Student: An isoleucine sits among aspartates at the start of a helix in our target, a diguanylate cyclase from Campylobacterales, or possibly one domain of it.

The target sequence is: MTKDEIFEILKTALVELFEIDESKITMDAKIYEDLDIDSIDAIDLVDYVKKNTGHRLMPEDFKSIKTLGDIVEVVAKKFEN

The starting antibody Fv is: VH: EVQLQQSGVELVRAGSSVKMSCKASGYTSTKYIINWVKQRPGQGLEWIGYNVPDNGGTAYNEKFKGKTTLTVDKSSSTAYMQLRSLTSEDSAVYFCARGRYEGPGSPFDYWGQGTTLTVSS VL: DIQMTQIPSSLSASLGDRVSISCRASQDIDGYVNWYQQKPDGTIKLLIYFALLHYSGVPSRFSGSGSGTDYSLTISNLEQEDIATYFCQQAGSDIFTFGGGTKLEIK

Predicted complex (target, then binder):
Amino acid sequence: MTKDEIFEILKTALVELFEIDESKITMDAKIYEDLDIDSIDAIDLVDYVKKNTGHRLMPEDFKSIKTLGDIVEVVAKKFEN
Amino acid sequence: EVQLQQSGVELVRAGSSVKMSCKASGYTSTKYIINWVKQRPGQGLEWIGYNVPDNGGTAYNEKFKGKTTLTVDKSSSTAYMQLRSLTSEDSAVYFCARGRYEGPGSPFDYWGQGTTLTVSS
Amino acid sequence: DIQMTQIPSSLSASLGDRVSISCRASQDIDGYVNWYQQKPDGTIKLLIYFALLHYSGVPSRFSGSGSGTDYSLTISNLEQEDIATYFCQQAGSDIFTFGGGTKLEIK
Repeated sequence: MTKDEIFEILKTALVELFEIDESKITMDAKIYEDLDIDSIDAIDLVDYVKKNTGHRLMPEDFKSIKTLGDIVEVVAKKFEN
Repeated sequence: EVQLQQSGVELVRAGSSVKMSCKASGYTSTKYIINWVKQRPGQGLEWIGYNVPDNGGTAYNEKFKGKTTLTVDKSSSTAYMQLRSLTSEDSAVYFCARGRYEGPGSPFDYWGQGTTLTVSS
Repeated sequence: DIQMTQIPSSLSASLGDRVSISCRASQDIDGYVNWYQQKPDGTIKLLIYFALLHYSGVPSRFSGSGSGTDYSLTISNLEQEDIATYFCQQAGSDIFTFGGGTKLEIK
């Protein structure tokens, strides 16, 4: 699965589950500061990513995640192994 | 501000029933569930079950299925727990707590103040 | 049901100390562990979720760790306001199970 495909999955989740304005959804958008996502919304993203990619984000993955692009990178690496 | 306001102290006789409430405010309730938790004096926490306010769905800890009925009034954003056939083992503080969605993974991010139930013989 | 074994059941420490509380799950729960603080007045707040993540407004001196079946909450630089009972909770299945709690006192 390509990074572009992963980004589109995340974008769909942000628009449909969290009602985020599509214009705010960019690779460099900060998850909490720019997208107005509260801290527990991240668990819904873990679930959504698992359902749509087959890969689960683990707690350790969130240590390096600040932007939407960071999530795309983490998920993309799970496909490489 | 998110708040879960629970009904007041209950003193009831053994063998009777009680119905306590949890009124949610400060958020849109359709994306959240309401969990119920029991705490007997000096003891830990037991999960009872949850209401799904959006559709009236429920889930129960098997231990509590015969004891409890969970209902919601969507128009008032209020969840209810009824306990039946009360015994002294039902004397406890009962909390409601908000969860993000049904199923695994959901932390309880806001808690009500608790309702103290005392069951007298 | 997934059992959560929490130790110690109580501990006493001094202001400024670092303490740790452990929880062991009866099976792998994939990091679906939450930690709660219950103040002496009975109020309960979420501290740590998904094993490692801070809930909004939680001081950095609280930290979570662990994976698989073994998880811990660490409180560094203890303050008077940390007098509370702490509970772990597994959320890795359709039901939720709490650890037995750890009562923390400051001497």

How do they meet?

Tutor: Every structure and effect here is computed by a model that predicts and rates the interface, not measured. Numbering is sequential along each chain, and residues without VH or VL belong to the target.

Your isoleucine, Ile40, touches VH Arg100, VH Pro107, VH Asp109, VL Tyr49 and VL Tyr55. Nearby, VL Phe50 covers a hydrophobic patch of Ile43, Val46, Met58, Pro59 and Phe62.

Student: What does the first round, VH P107N + VL F50H, do?

Tutor: It is expected to reduce affinity sharply. VH Pro107 and VL Phe50 both rest on nonpolar surface, which polar replacements probably suit poorly. The variant has no reliable placement, and the starting design remains the current lead.

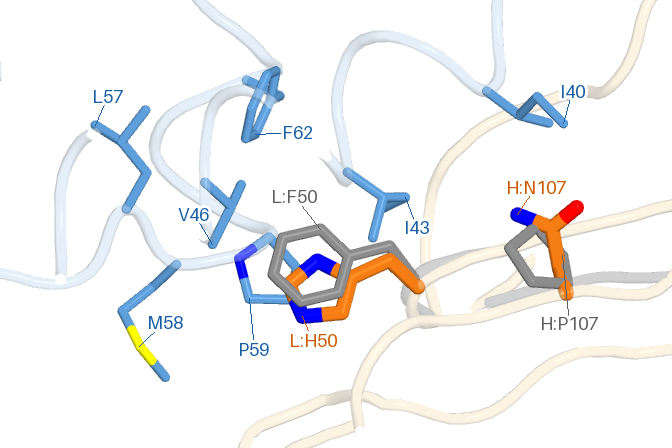
VL F50H + VH P107N are overlaid on the earlier pose near Ile40 and Phe62, with old side chains gray, new ones orange and target residues blue. Only one of the repeated predictions is pictured each time, with dashes for its possible hydrogen bonds; the text counts only contacts that most of the models share.

Student: And VH P53I + VH R100G?

Tutor: Computed binding goes up greatly, making this the current lead. VH Gly100 gives up the arginine's salt bridges to Asp41 and Asp44 and only grazes Ile40. However, VH Tyr32 now meets Ile40 and VH Arg98 pairs with Asp38, so removing bulk may let CDR-H3 settle better. VH position 53 makes no steady contact either way, though its share cannot be separated.

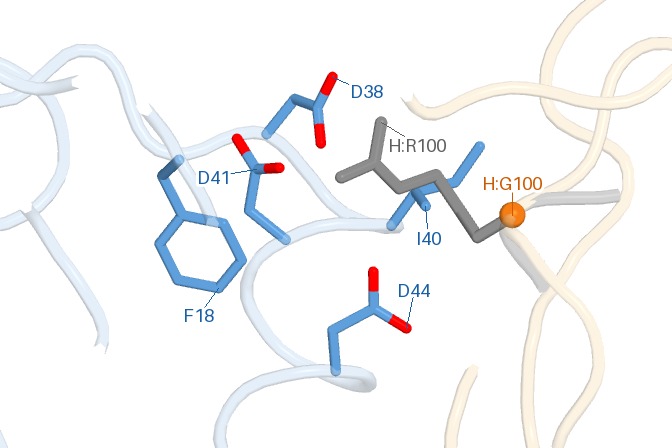
VH R100G is shown with Asp38, Ile40, Asp41 and Asp44.

Student: What about VH G105L + VH S106V?

Tutor: A large predicted loss. The small originals only brush the target, whereas VH Leu105 presses on Asp47 and VH Val106 on Ile40 and Ile43. Covering a carboxylate with hydrocarbon, or restricting the loop, may outweigh the added packing.

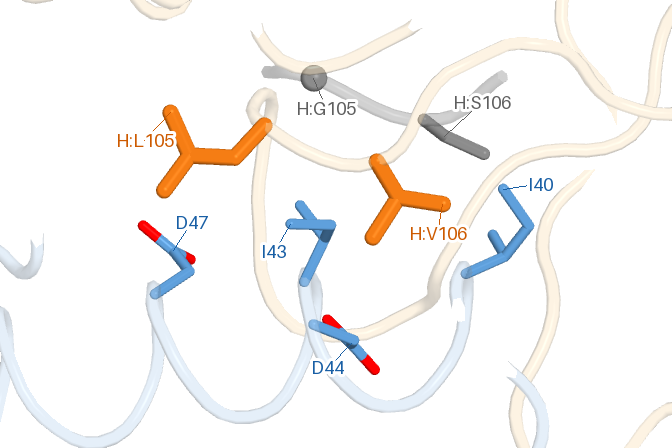
VH G105L + VH S106V appear beside Ile40, Ile43 and Asp47.

Student: How does VH R98H + VH G100D + VH D109Y fare?

Tutor: The modelled interaction gets much weaker, with no dependable pose. The edits remove the arginine paired with Asp38 and add an acid near Asp41 and Asp44, so charge mismatch is plausible. Tyrosine might also crowd Ile40.

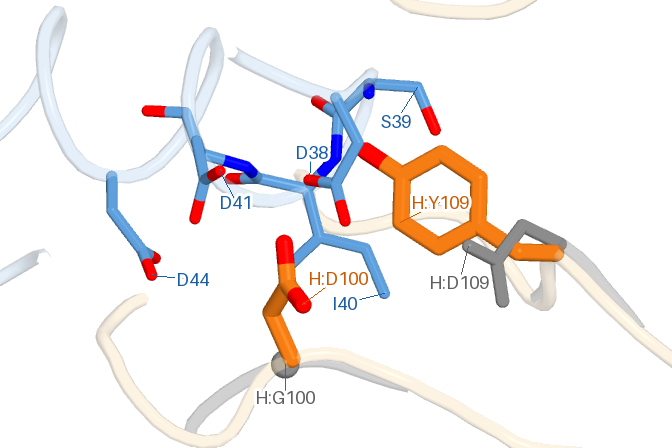
VH G100D + VH D109Y are laid onto the earlier pose near Asp38, Ile40 and Asp44.

Student: And VH Y32N + VH G100E + VH S106G?

Tutor: The predicted effect is strongly negative. VH Asn32 loses the tyrosine's hydrogen bond to Asp38 and its packing against Ile40, while VH Gly106 only skims Ile43. VH Glu100 reaches Ile40 but lies near Asp41 and Asp44, which probably repel it.

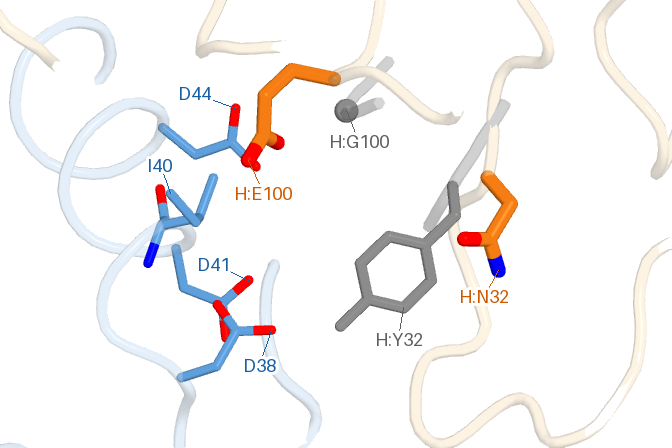
VH Y32N + VH G100E are drawn with Asp38, Ile40, Asp41 and Asp44.

Student: What happens with VL D30Y + VL L52E + VL L53R?

Tutor: Computed binding goes down. VL Tyr30 lies against Arg56 and Met58 but forfeits the salt bridge to Arg56. VL Glu52 trades packing on Pro59 and Glu60 for pairing with Lys63, and VL Arg53 hydrogen-bonds to the target's Tyr32. These additions apparently fail to offset the losses, which include VH bonds to Asp38.

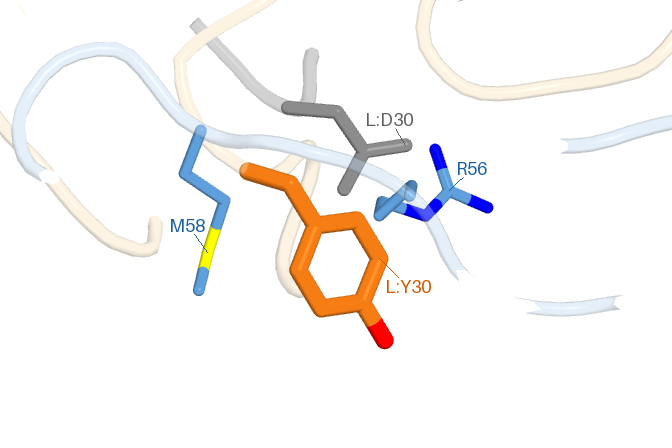
VL D30Y is shown beside Arg56 and Met58.

Student: What of VH G99D + VL Y49D?

Tutor: This is expected to reduce affinity greatly. In the current lead, the framework residue VL Tyr49 rests on Ser39 and Ile43, and VH Gly99 grazes Ile40. Aspartates probably suit these isoleucines and their acidic surroundings badly, but the variant's pose is too uncertain to tell.

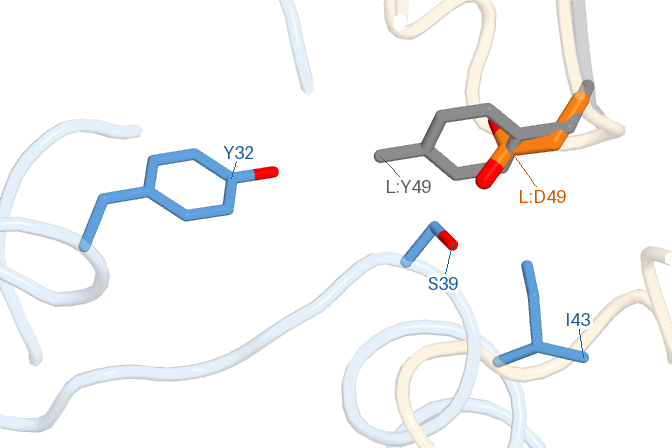
VL Y49D is overlaid on the earlier pose by the target's Tyr32, Ser39 and Ile43.

Student: And the round with VH S106D + VL Y32W + VL L52W?

Tutor: A large predicted loss, without a trustworthy placement. The tyrosine hydroxyl available to Arg56 disappears, a bulky ring replaces the leucine on Pro59 and Glu60, and a charge replaces the serine near Ile40 and Ile43. Any of these could contribute.

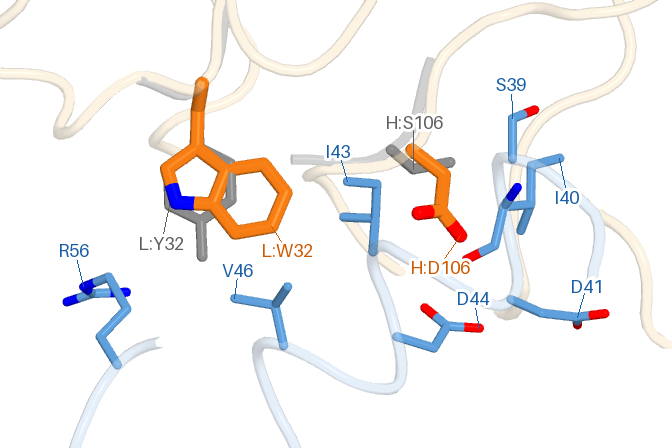
VL Y32W + VH S106D are superimposed on the earlier pose near Ile40, Asp44 and Arg56.

Student: How about VL Y32R + VL L53I?

Tutor: The modelled interaction gets far weaker. VL Arg32 forms a salt bridge with Asp47, but puts positive charge beside Arg56, the tyrosine's former hydrogen-bond partner. VL Ile53 still touches Phe62, so the arginine seems the likelier cause.

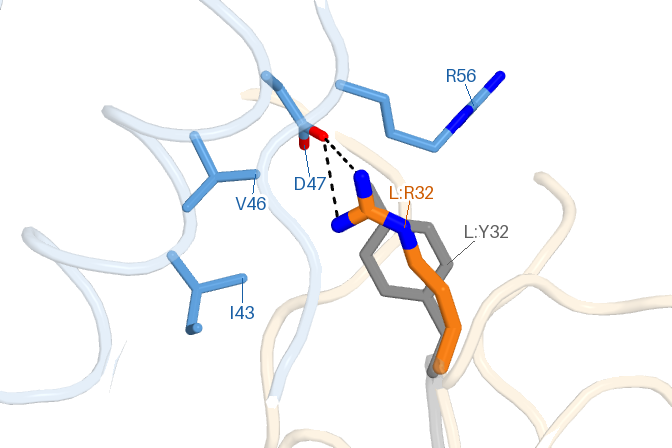
VL Y32R appears with Asp47 and Arg56.

Student: What does VH E102Y + VL F50L + VL S56A do?

Tutor: It is expected to enhance affinity and becomes the current lead. VH Glu102 has no steady partner, whereas VH Tyr102 packs against Leu17, Asp44, Asp47 and Tyr48, its backbone bonding to Asp44. Neighbouring CDR-H3 residues gain hydrogen bonds too, although VH Tyr32 lets go.

VL Leu50 keeps Ile43, Pro59 and Phe62 while releasing Val46 and Met58, and VL position 56 stays out of contact. Exchanging an acid for a ring beside an acidic helix plausibly helps, but no edit is isolated.

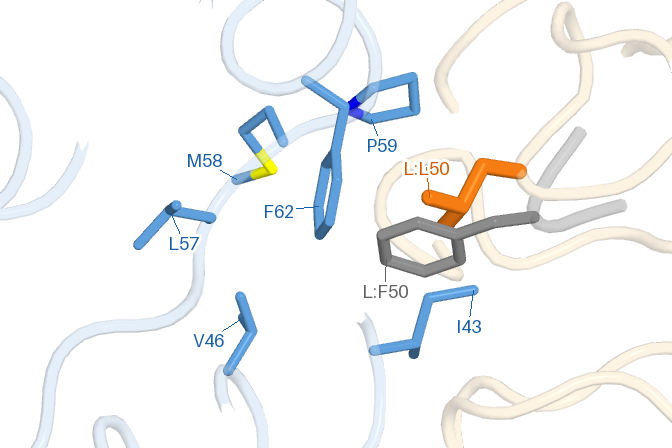
VL F50L is shown against Ile43, Val46, Met58, Pro59 and Phe62.

Student: And VH Y27N + VL L50F?

Tutor: The predicted effect is negative. Restored VL Phe50 extends to Val46, Leu57 and Met58, yet VL Tyr32 loses its bond to the Leu57 backbone and bonds to Asp47. Leucine may fit its neighbours better. VH position 27 has no steady contact before or after, but could act indirectly.

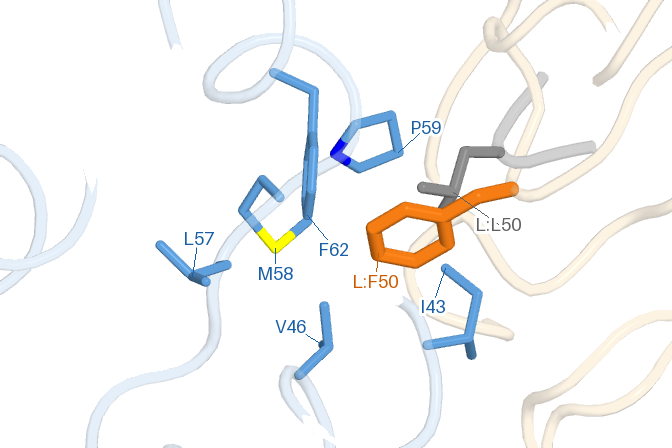
VL L50F is drawn with Ile43, Val46, Leu57, Met58 and Phe62.

Student: What about VH R98K + VL L53Y?

Tutor: A predicted gain, and both edits join the current lead. Where VL Leu53 touches Lys63, VL Tyr53 spreads over Pro59, Phe62 and Lys63 and hydrogen-bonds to the backbones of Pro59 and Lys63. A ring with a polar tip seems to suit this spot, perhaps outweighing the Asp38 salt bridge that VH Lys98 gives up.

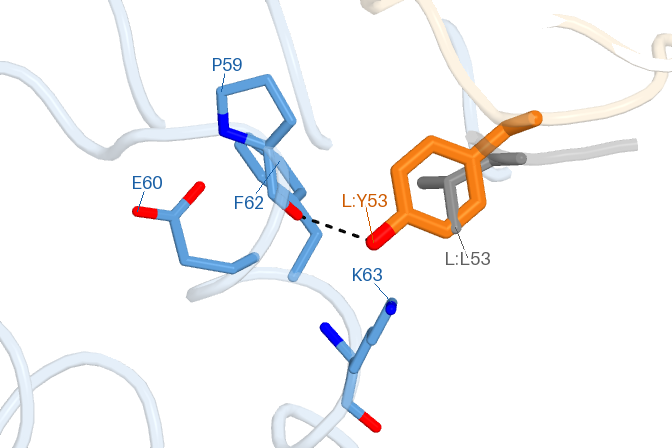
VL L53Y appears beside Pro59, Phe62 and Lys63.

Student: How does VH P104H + VL Y49M fare?

Tutor: Computed binding goes down steeply, and the pose shifts. VL Met49 keeps Ile43 but loses the tyrosine's hydrogen bond to Ser39 and contact with Ile40. VH His104, like the proline, hardly touches the target. The tyrosine may help set the binder's orientation, and the proline the loop's shape.

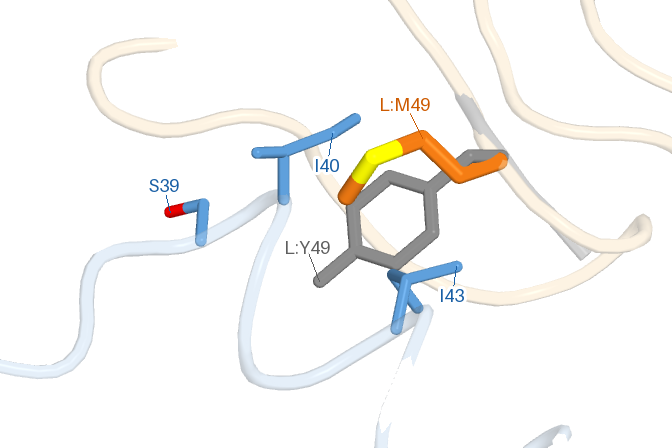
VL Y49M is shown with Ser39, Ile40 and Ile43, the old binder laid onto the new pose.

Student: And VL I29D + VL Y32V?

Tutor: The predicted effect is strongly negative. VL Val32 still meets Arg56, but has no hydroxyl to bond with the Leu57 backbone. VL Asp29 loses a faint contact with Arg56, and replacing the isoleucine may also unsettle CDR-L1.

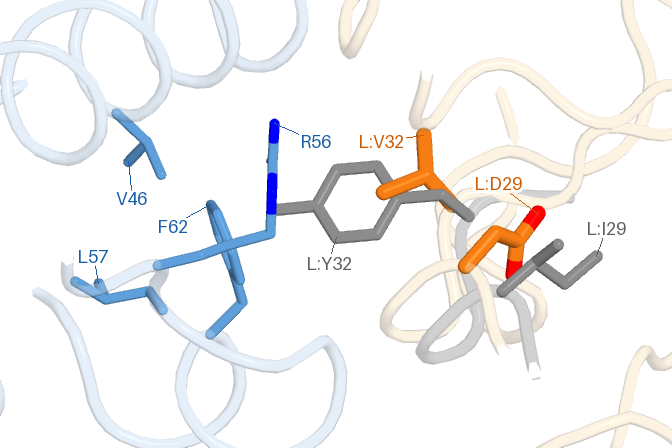
VL I29D + VL Y32V are drawn near Arg56 and Leu57.

Student: What happens with VH P104L + VL G92K?

Tutor: The modelled interaction gets much weaker. The edited positions explain little: VL Lys92 keeps the backbone bond to Arg56, and VH Leu104 remains peripheral. Elsewhere, VH Ser106 loses its bonds to the Ile40 and Asp44 backbones, suggesting a disturbed CDR-H3.

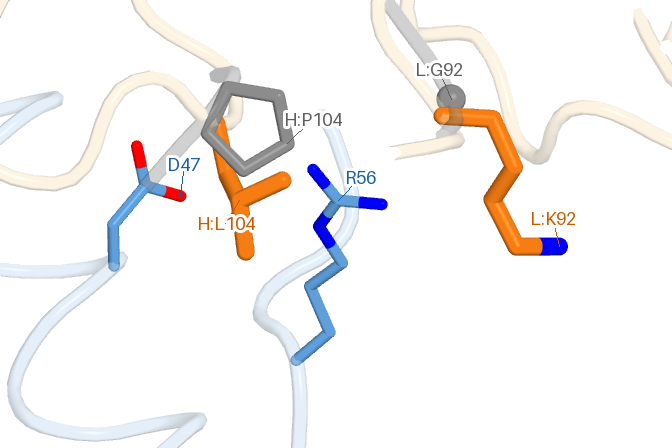
VH P104L + VL G92K appear with Asp47 and Arg56.

Student: What of VH G100A + VH P107L?

Tutor: It is expected to reduce affinity severely, and no convincing pose emerges. VH Gly100 sits at the edge of Asp44 and VH Pro107 rests on Ile40. Larger side chains may not fit there, or the loop may need the backbone shapes that glycine and proline favor.

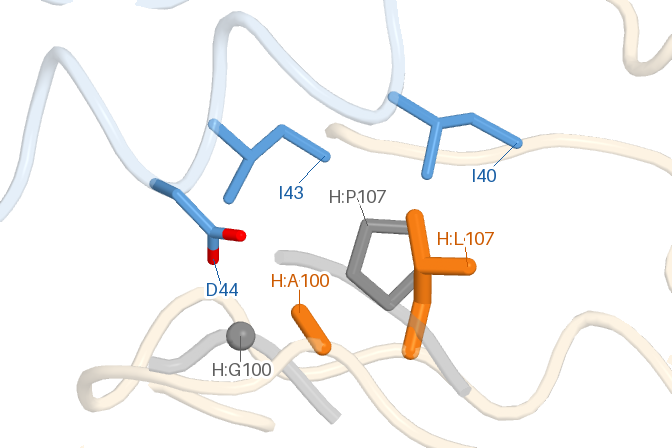
VH G100A + VH P107L are shown with Ile40, Ile43 and Asp44.

Student: And VH Y102H + VH P107G?

Tutor: A large predicted loss. VH His102 retains much of the tyrosine's packing and adds a backbone bond to Lys51. VH Gly107, however, leaves Ile40, and VH Ser106 loses its hydrogen bonds to the helix. Proline removal is a reasonable suspect, though histidine may contribute.

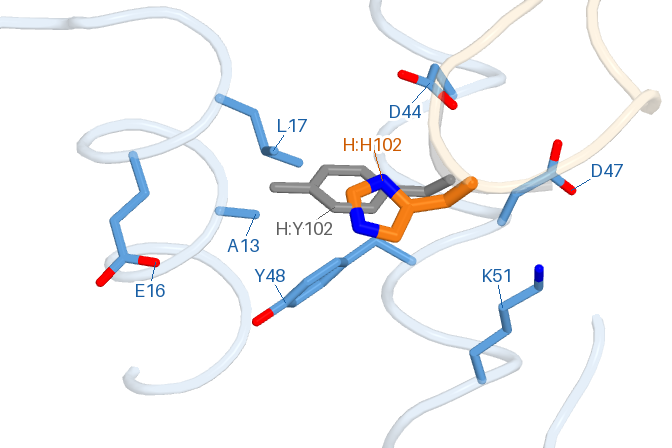
VH Y102H is drawn among Leu17, Asp44, Asp47, Tyr48 and Lys51.

Student: How about VL Y32D + VL A91E?

Tutor: Computed binding goes down sharply. Acids near Arg56 might look complementary, but aspartate lacks the ring that lies against it and the reach to the Leu57 backbone. Glutamate may crowd a spot where VL Ala91 only brushes Arg56. Without a reliable pose, both explanations are tentative.

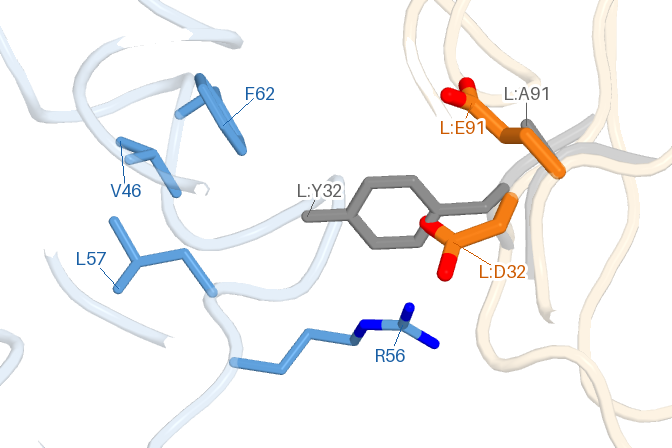
VL Y32D + VL A91E are overlaid on the earlier pose near Arg56 and Leu57.

Student: Which design comes out best overall?

Tutor: The one carrying VH P53I + VH R98K + VH R100G + VH E102Y + VL F50L + VL L53Y + VL S56A. Its modelled interaction is far stronger than the starting design's, and its interface is confidently predicted.

Its sequence is: VH: EVQLQQSGVELVRAGSSVKMSCKASGYTSTKYIINWVKQRPGQGLEWIGYNVIDNGGTAYNEKFKGKTTLTVDKSSSTAYMQLRSLTSEDSAVYFCAKGGYYGPGSPFDYWGQGTTLTVSS VL: DIQMTQIPSSLSASLGDRVSISCRASQDIDGYVNWYQQKPDGTIKLLIYLALYHYAGVPSRFSGSGSGTDYSLTISNLEQEDIATYFCQQAGSDIFTFGGGTKLEIK

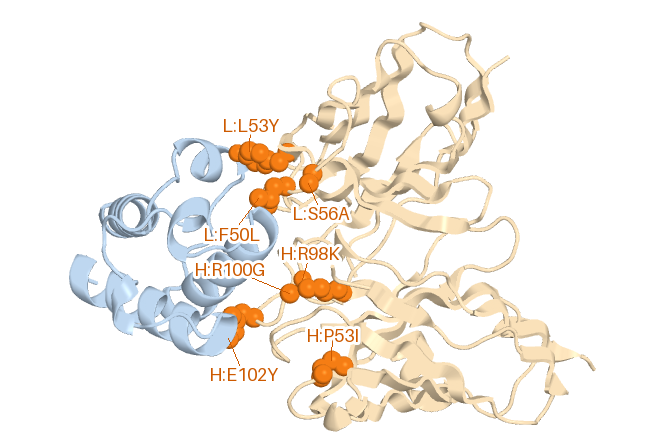
The whole final complex shows the target in pale blue, the binder in pale orange and side chains that differ from the start as orange spheres.

Student: So what does this target want from a binder?

Tutor: Along the acidic helix bearing Ile40, the predictions favor uncharged packing and hydrogen bonds involving backbone. VH Gly100 leaves room, VH Tyr102 reaches Leu17 and Tyr48, and small VH Gly105 and VH Ser106 bond to the helix. VH Pro107 and VL Tyr49 cover Ile40.

From Arg56 to Lys63, they favor VL Asp30 pairing with Arg56, a compact VL Leu50 on the hydrophobic patch, and VL Tyr32 and VL Tyr53, which both pack and bond to target backbone.

They disfavor new acids facing the aspartates, positive charge beside Arg56, bulk at the small CDR-H3 positions, and replacing that loop's prolines. Because the edits come in groups, each preference is an inference, and an extra contact or salt bridge does not by itself ensure a predicted gain.